Reshaping a minibinder against Nitrosomonas phosphohistidine phosphatase

Our target is phosphohistidine phosphatase from Nitrosomonas: MDLILWRHAEARDGFPDASRELTEKGLKQSQKIARWLKPRLPTNTRIVVSPAKRTQQTVQALTFEFETLDQVGTGAMPHAVLTAINWPYDDNTTIVVGHQPTLGKIASFLLYGDDAGLSVRKGSIWWFGCRHRNGQENIVLRAVLTPEVI

Our starting minibinder is: MRRREVEVRFPLRIDEELLEEARRRGGIMRLDEIDVEIDGEVYRFRVSLFLPEGRREVRVFLFYRGSVSFFTLDDYDPNEENEIVVRVPID

Predicted structure:
Amino acid sequence: MDLILWRHAEARDGFPDASRELTEKGLKQSQKIARWLKPRLPTNTRIVVSPAKRTQQTVQALTFEFETLDQVGTGAMPHAVLTAINWPYDDNTTIVVGHQPTLGKIASFLLYGDDAGLSVRKGSIWWFGCRHRNGQENIVLRAVLTPEVI
Amino acid sequence: MRRREVEVRFPLRIDEELLEEARRRGGIMRLDEIDVEIDGEVYRFRVSLFLPEGRREVRVFLFYRGSVSFFTLDDYDPNEENEIVVRVPID
């Protein structure tokens, strides 16, 4: 199962937090990442998005077909996110569009086995593979991209 | 093509005390590092547990430099030590 972590792009300050919208720059960041993703995603890609407006807007640069799950919202625990998406058991690619520090903690765990957290920049993606062989799993980091480098 | 692997063996008792501590830590718990000596060379592995929320299974992760391997335990006896066996690529 491949797992793509996608942090929402730059958002305006505002109230309530859930209603904060992307900036003009945030929309452009989302479009750059979406253009890079689109030709590289399998046709059976599952997309799971936080209910926050800024995450909804980020993913809409890629598609309007996605699932909204509260379990990947702000404040979500890393292990709860992985459980909610059935990682690593599904035979697909899953994109999680969510928030820091949760995404950075998932990445820190998958690479280092701790919850210290890594810096996941706004609008960026972290793409993990998971291969099953002989009753065990191997994790690979396939790509890390920010909007600024594409 | 087969990569070189190290077989790591260690005992683990998965009882309620361990599970409660892991849950308290957010479903992720680091264990003591494990050293394996082969032909005079020492290989050091970091070990972590991952507990999926609301599930019985435990995932045992081993980290060696850039290699990350894990397997899932779903049929363990909480009253006995389980022998954990993981094959970790080293190159």

The structures and binding effects here, however plausible, are predictions rather than measurements.

We begin with R59F. The binder's strand residue Arg59 hydrogen-bonds to the target's Tyr89 and the backbone of Trp87. The swap boosts predicted affinity and enters the working design. Phe59 rests against the target's Pro88 and Tyr89, and the binder's Phe50 now reaches Trp87. This ring-rich loop seems to value a flat, nonpolar partner over those hydrogen bonds.

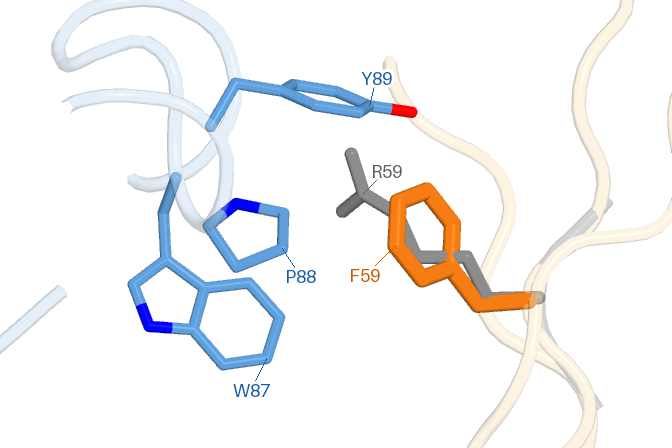
R59F beside the target's Trp87, Pro88 and Tyr89, with the old side chain gray, the new one orange and target residues blue. Dashes in these pictures mark polar contacts in a single prediction; the text goes by what most predictions agree on, which may be fewer bonds.

On the same strand comes F61E. Phe61 nestles against the target's Trp87, Phe109 and Leu110. This one is probably far looser than the working design. No reliable binding pose emerges, presumably because burying a charge among greasy side chains is so costly.

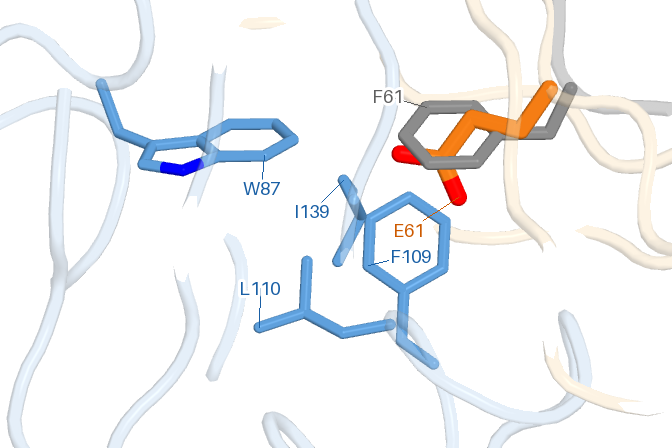
F61E with the target's Trp87, Phe109, Leu110 and Ile139.

Now take R55K, in a binder loop, where Arg55 hydrogen-bonds to the target's Asn86 and leans on Tyr89. The computed verdict is neutral, so we keep arginine. Lysine retains the Tyr89 contact but gives up the hydrogen bond, which suggests that bond contributes little.

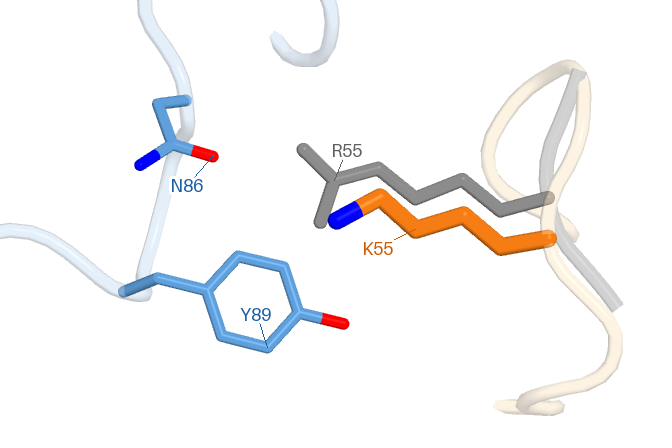
R55K near the target's Asn86 and Tyr89.

Next is R46I. Arg46, on a strand, lies along the target's Tyr112 and hydrogen-bonds to its backbone. For this variant, predicted affinity falls. Isoleucine only grazes Tyr112, and likely misses both arginine's reach and its ability to donate a hydrogen bond.

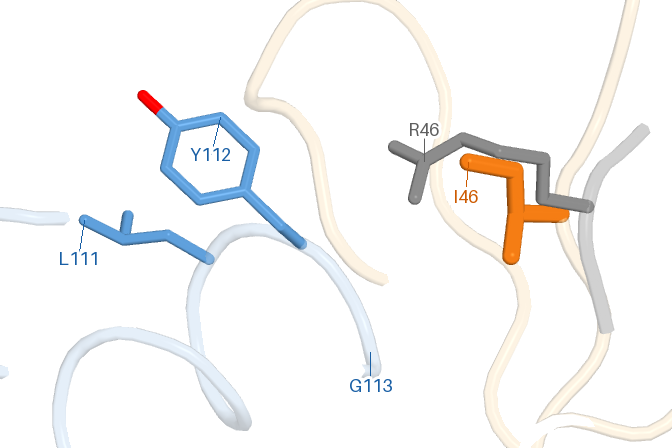
R46I alongside the target's Leu111, Tyr112 and Gly113.

Consider F70N. Phe70 pairs its backbone with the target's strand at Glu137, while its ring sits among Trp87, Pro88, Cys130 and Ile139. With asparagine in place, affinity is expected to be much lower. We get no trustworthy pose, and I infer that a small polar group cannot fill this hydrophobic pocket.

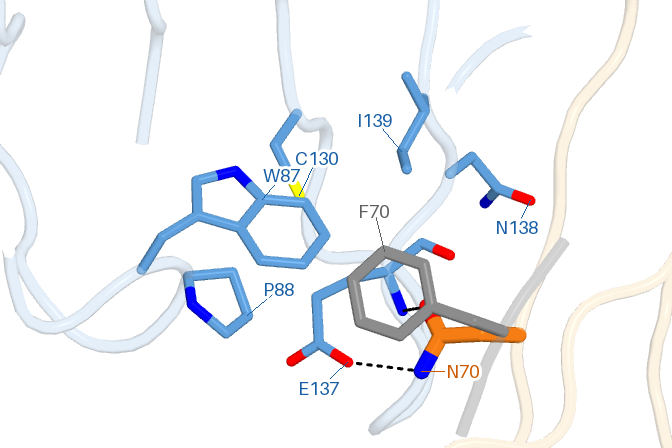
F70N amid the target's Trp87, Pro88, Cys130 and Glu137 through Ile139.

The next round tries F63L. Phe63, on a strand, covers the target's Leu111, Tyr112 and Gly113, where a helix ends. The swap compromises modelled affinity. Leucine holds on to Tyr112 alone, so being greasy appears insufficient without the breadth of a ring.

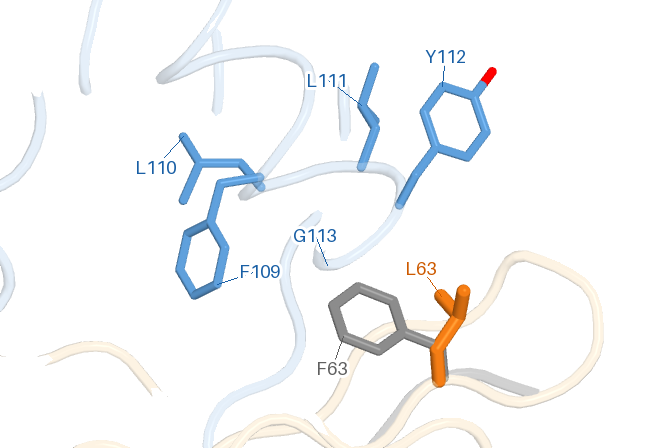
F63L facing the target's Phe109 through Gly113.

We turn to V86F, where the binder's strand residue Val86 just brushes the target's Gln136. This is probably tighter than the working design, and we carry it forward. Phenylalanine hardly touches Gln136 either. Elsewhere, the binder's Glu5 forms a salt bridge with the target's Arg133, and its Arg4 no longer crowds that positive charge. That may help, but the same shifts accompanied R46I, so the contacts leave the gain largely unexplained.

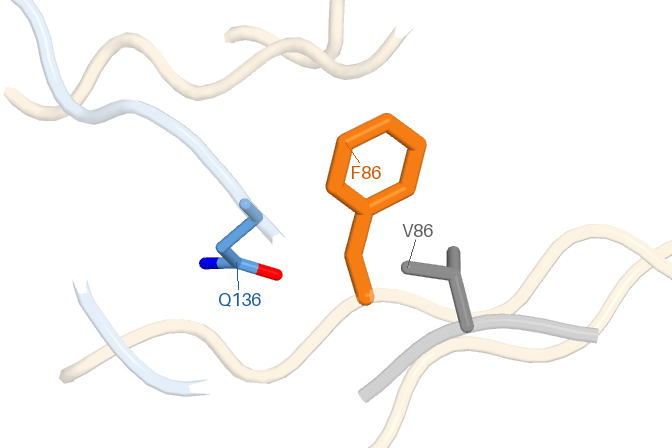
V86F next to the target's Gln136.

Now F63D takes us back to the ring covering the target's Leu111, Tyr112 and Gly113. The predicted verdict is strongly unfavorable. Like leucine, aspartate touches only Tyr112, and the binder's Glu53 also lets go of the target's Thr83. A charge beside nonpolar groups and helix-end carbonyls plausibly adds to the cost of losing the ring.

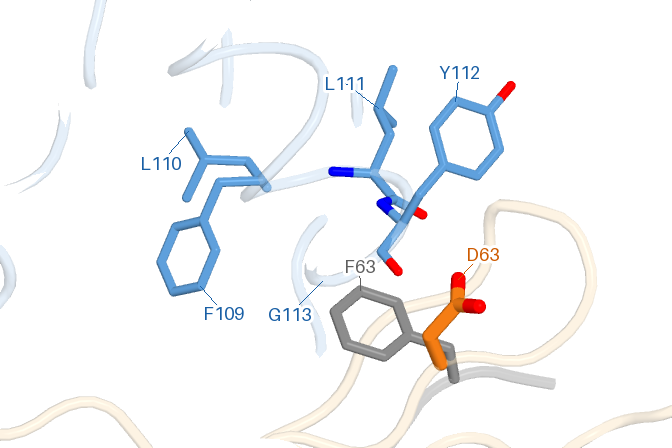
F63D set against the target's Phe109 through Gly113.

With F59R, we put arginine back where Phe59 meets the target's Pro88 and Tyr89. Computed affinity drops sharply. Arginine touches both and hydrogen-bonds to Tyr89, but the binder's Phe50 loses Trp87. That mirrors the first round and suggests Phe59 supports the surrounding packing, though the contacts don't explain why the effect is larger here.

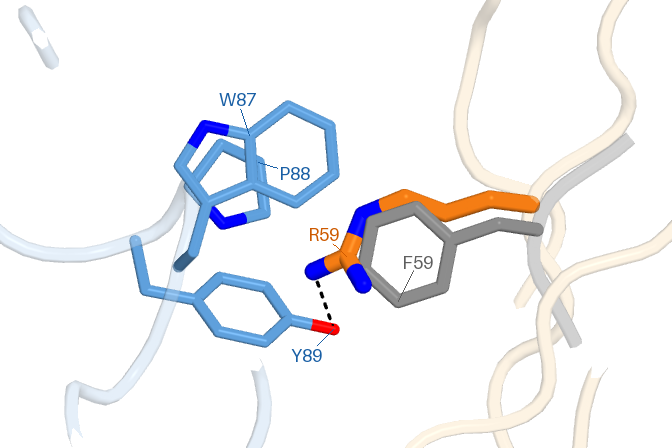
F59R beside the target's Trp87, Pro88 and Tyr89.

Let's look at S69R. Ser69, in the strand that pairs with the target, hydrogen-bonds to its Gln136 and Asn138. Once arginine is there, affinity is predicted to be lower. The Asn138 bond survives, but the Gln136 bond goes, as does the binder's Glu5 salt bridge. A short hydroxyl may fit between these amides better, and nearby Arg133 on the target could discourage added positive charge.

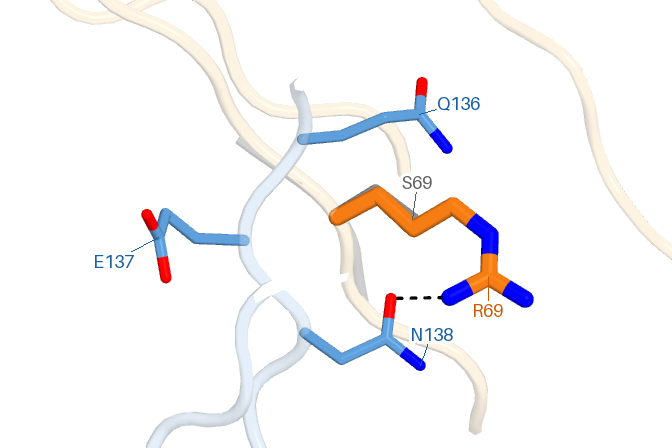
S69R with the target's Gln136, Glu137 and Asn138.

Then comes S48R. Ser48, on a strand, sits against the target's Gly113 and hydrogen-bonds to its backbone. The swap weakens predicted binding. Arginine keeps that bond and reaches the target's Phe109, but the binder's Phe50 loses Trp87 and Phe109, and its Gly26 loses a backbone bond to His79. The extra bulk seems to dislodge its neighbors.

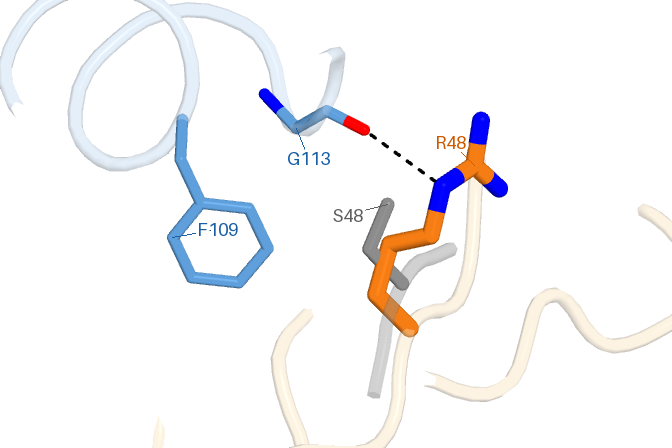
S48R near the target's Phe109 and Gly113.

In E57L, we replace a loop glutamate that hydrogen-bonds to the target's Tyr89. This is probably looser than the working design. Leucine lies against the tyrosine but cannot bond to it, so this side of Tyr89 apparently prefers a polar partner.

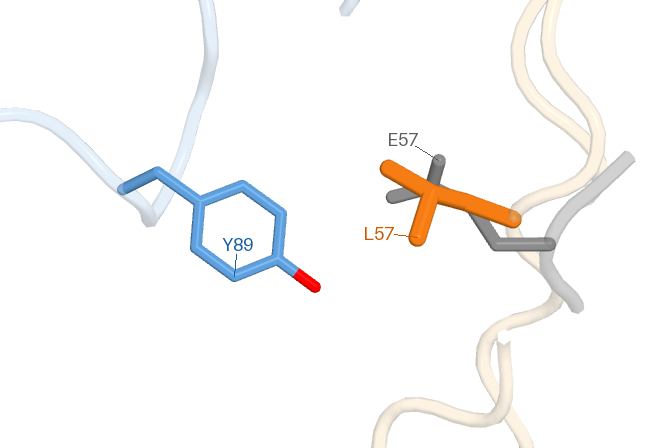
E57L next to the target's Tyr89.

F59P again changes the ring resting on the target's Pro88 and Tyr89. The modelled verdict is unfavorable. Proline touches both, yet the binder's Phe50 slips off the target's Phe109, and its Glu53 loses a backbone bond to Thr83. Proline offers less surface and lacks a backbone NH, so it may distort the strand.

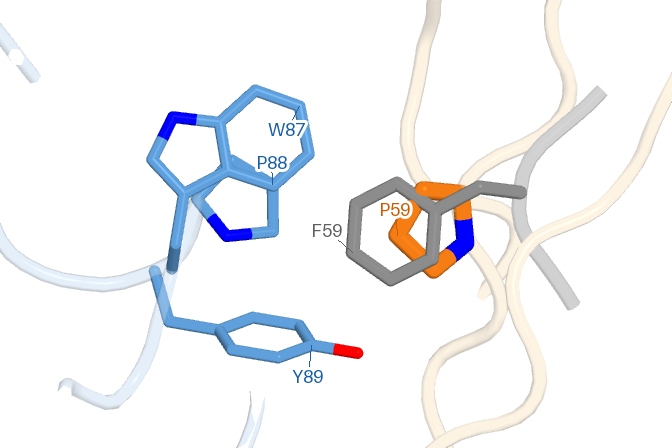
F59P with the target's Trp87, Pro88 and Tyr89.

Now to F71T. Phe71, on the pairing strand, only skims the target's Gly135 and Gln136. Expected affinity falls. Threonine just grazes Gly135, and such faint contacts hardly account for the result. The ring might be supporting the binder's own fold.

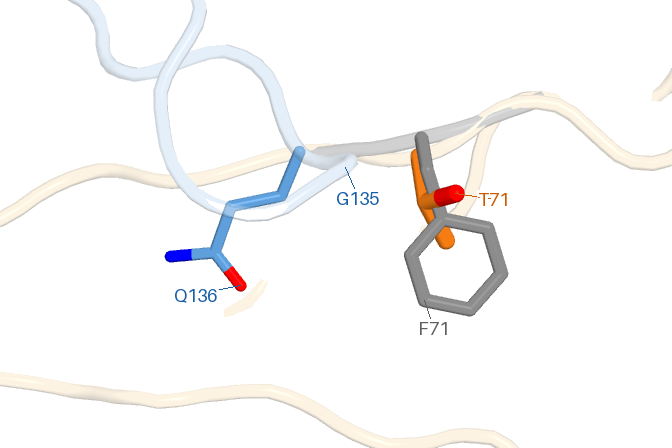
F71T near the target's Gly135 and Gln136.

Take I28M, where the strand residue Ile28 touches the target's His79 and Phe109. With methionine in the sequence, predicted affinity is much higher, and the swap joins the working design. Met28 keeps those partners and extends to Pro78, while the binder's Ser48 gains the target's Phe109 and its Phe61 gains Leu110. A longer, unbranched chain likely settles more snugly against these helices.

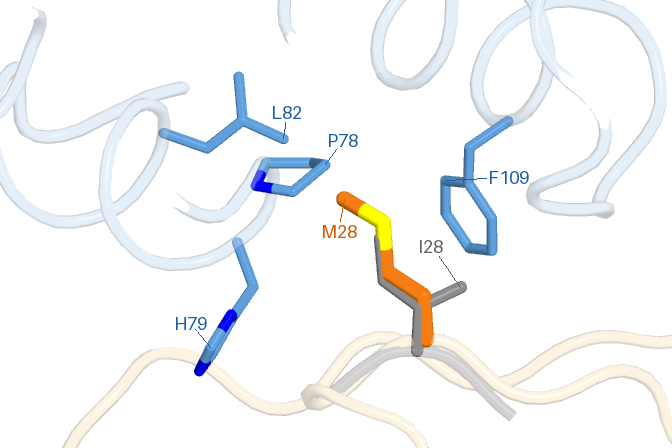
I28M among the target's Pro78, His79, Leu82 and Phe109.

With F61I, we revisit the ring against the target's Trp87, Phe109 and Leu110. The swap severely compromises computed affinity. Isoleucine reaches only Phe109. Taken with the glutamate result, this suggests the site needs aromatic size and shape as well as hydrophobicity.

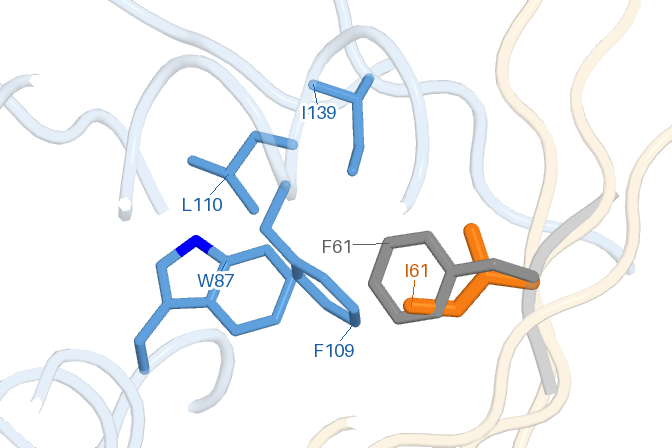
F61I with the target's Trp87, Phe109, Leu110 and Ile139.

The best design overall carries R59F, V86F and I28M. It is predicted to bind far better than the start, with a confidently modelled interface. Its sequence is: MRRREVEVRFPLRIDEELLEEARRRGGMMRLDEIDVEIDGEVYRFRVSLFLPEGRREVFVFLFYRGSVSFFTLDDYDPNEENEIVFRVPID

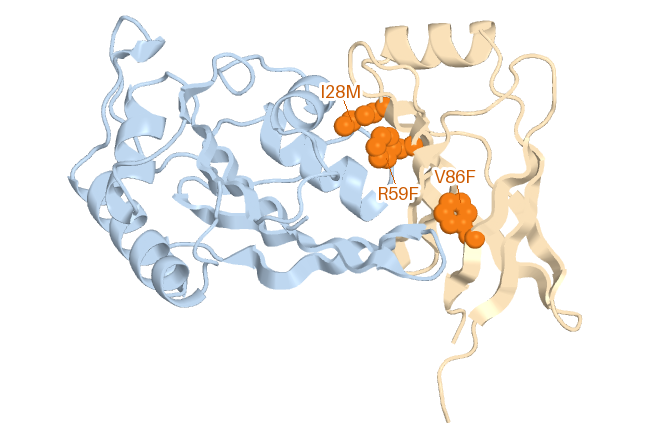
The whole final complex, with the target pale blue, the binder pale orange and side chains that differ from the start as orange spheres.

So what does this target want? The predictions favor a binder sheet that lays aromatic rings across its hydrophobic surface. The binder's Phe61 and Phe70 fill sites around the target's Trp87, Phe63 covers the helix end at Tyr112, and Phe59 meets Pro88 and Tyr89. Phe50 spans the target's His79, Leu82, Trp87 and Phe109, though it was never swapped. Binder position 28 does best with methionine's flexible reach, and phenylalanine is favored at 71 and 86 for less clear reasons.

Around that core, the predictions favor keeping the backbone pairing through the binder's Val68 and Phe70, along with well-fitted polar groups: long Arg46, small Ser48 and Ser69, and Glu57 as a hydrogen-bond partner. Position 55 accepts arginine or lysine. They argue against putting charged, polar or smaller aliphatic residues in place of the central rings, proline at 59, bulky arginine in place of those serines, and greasy substitutes for the hydrogen bonds at 46 and 57.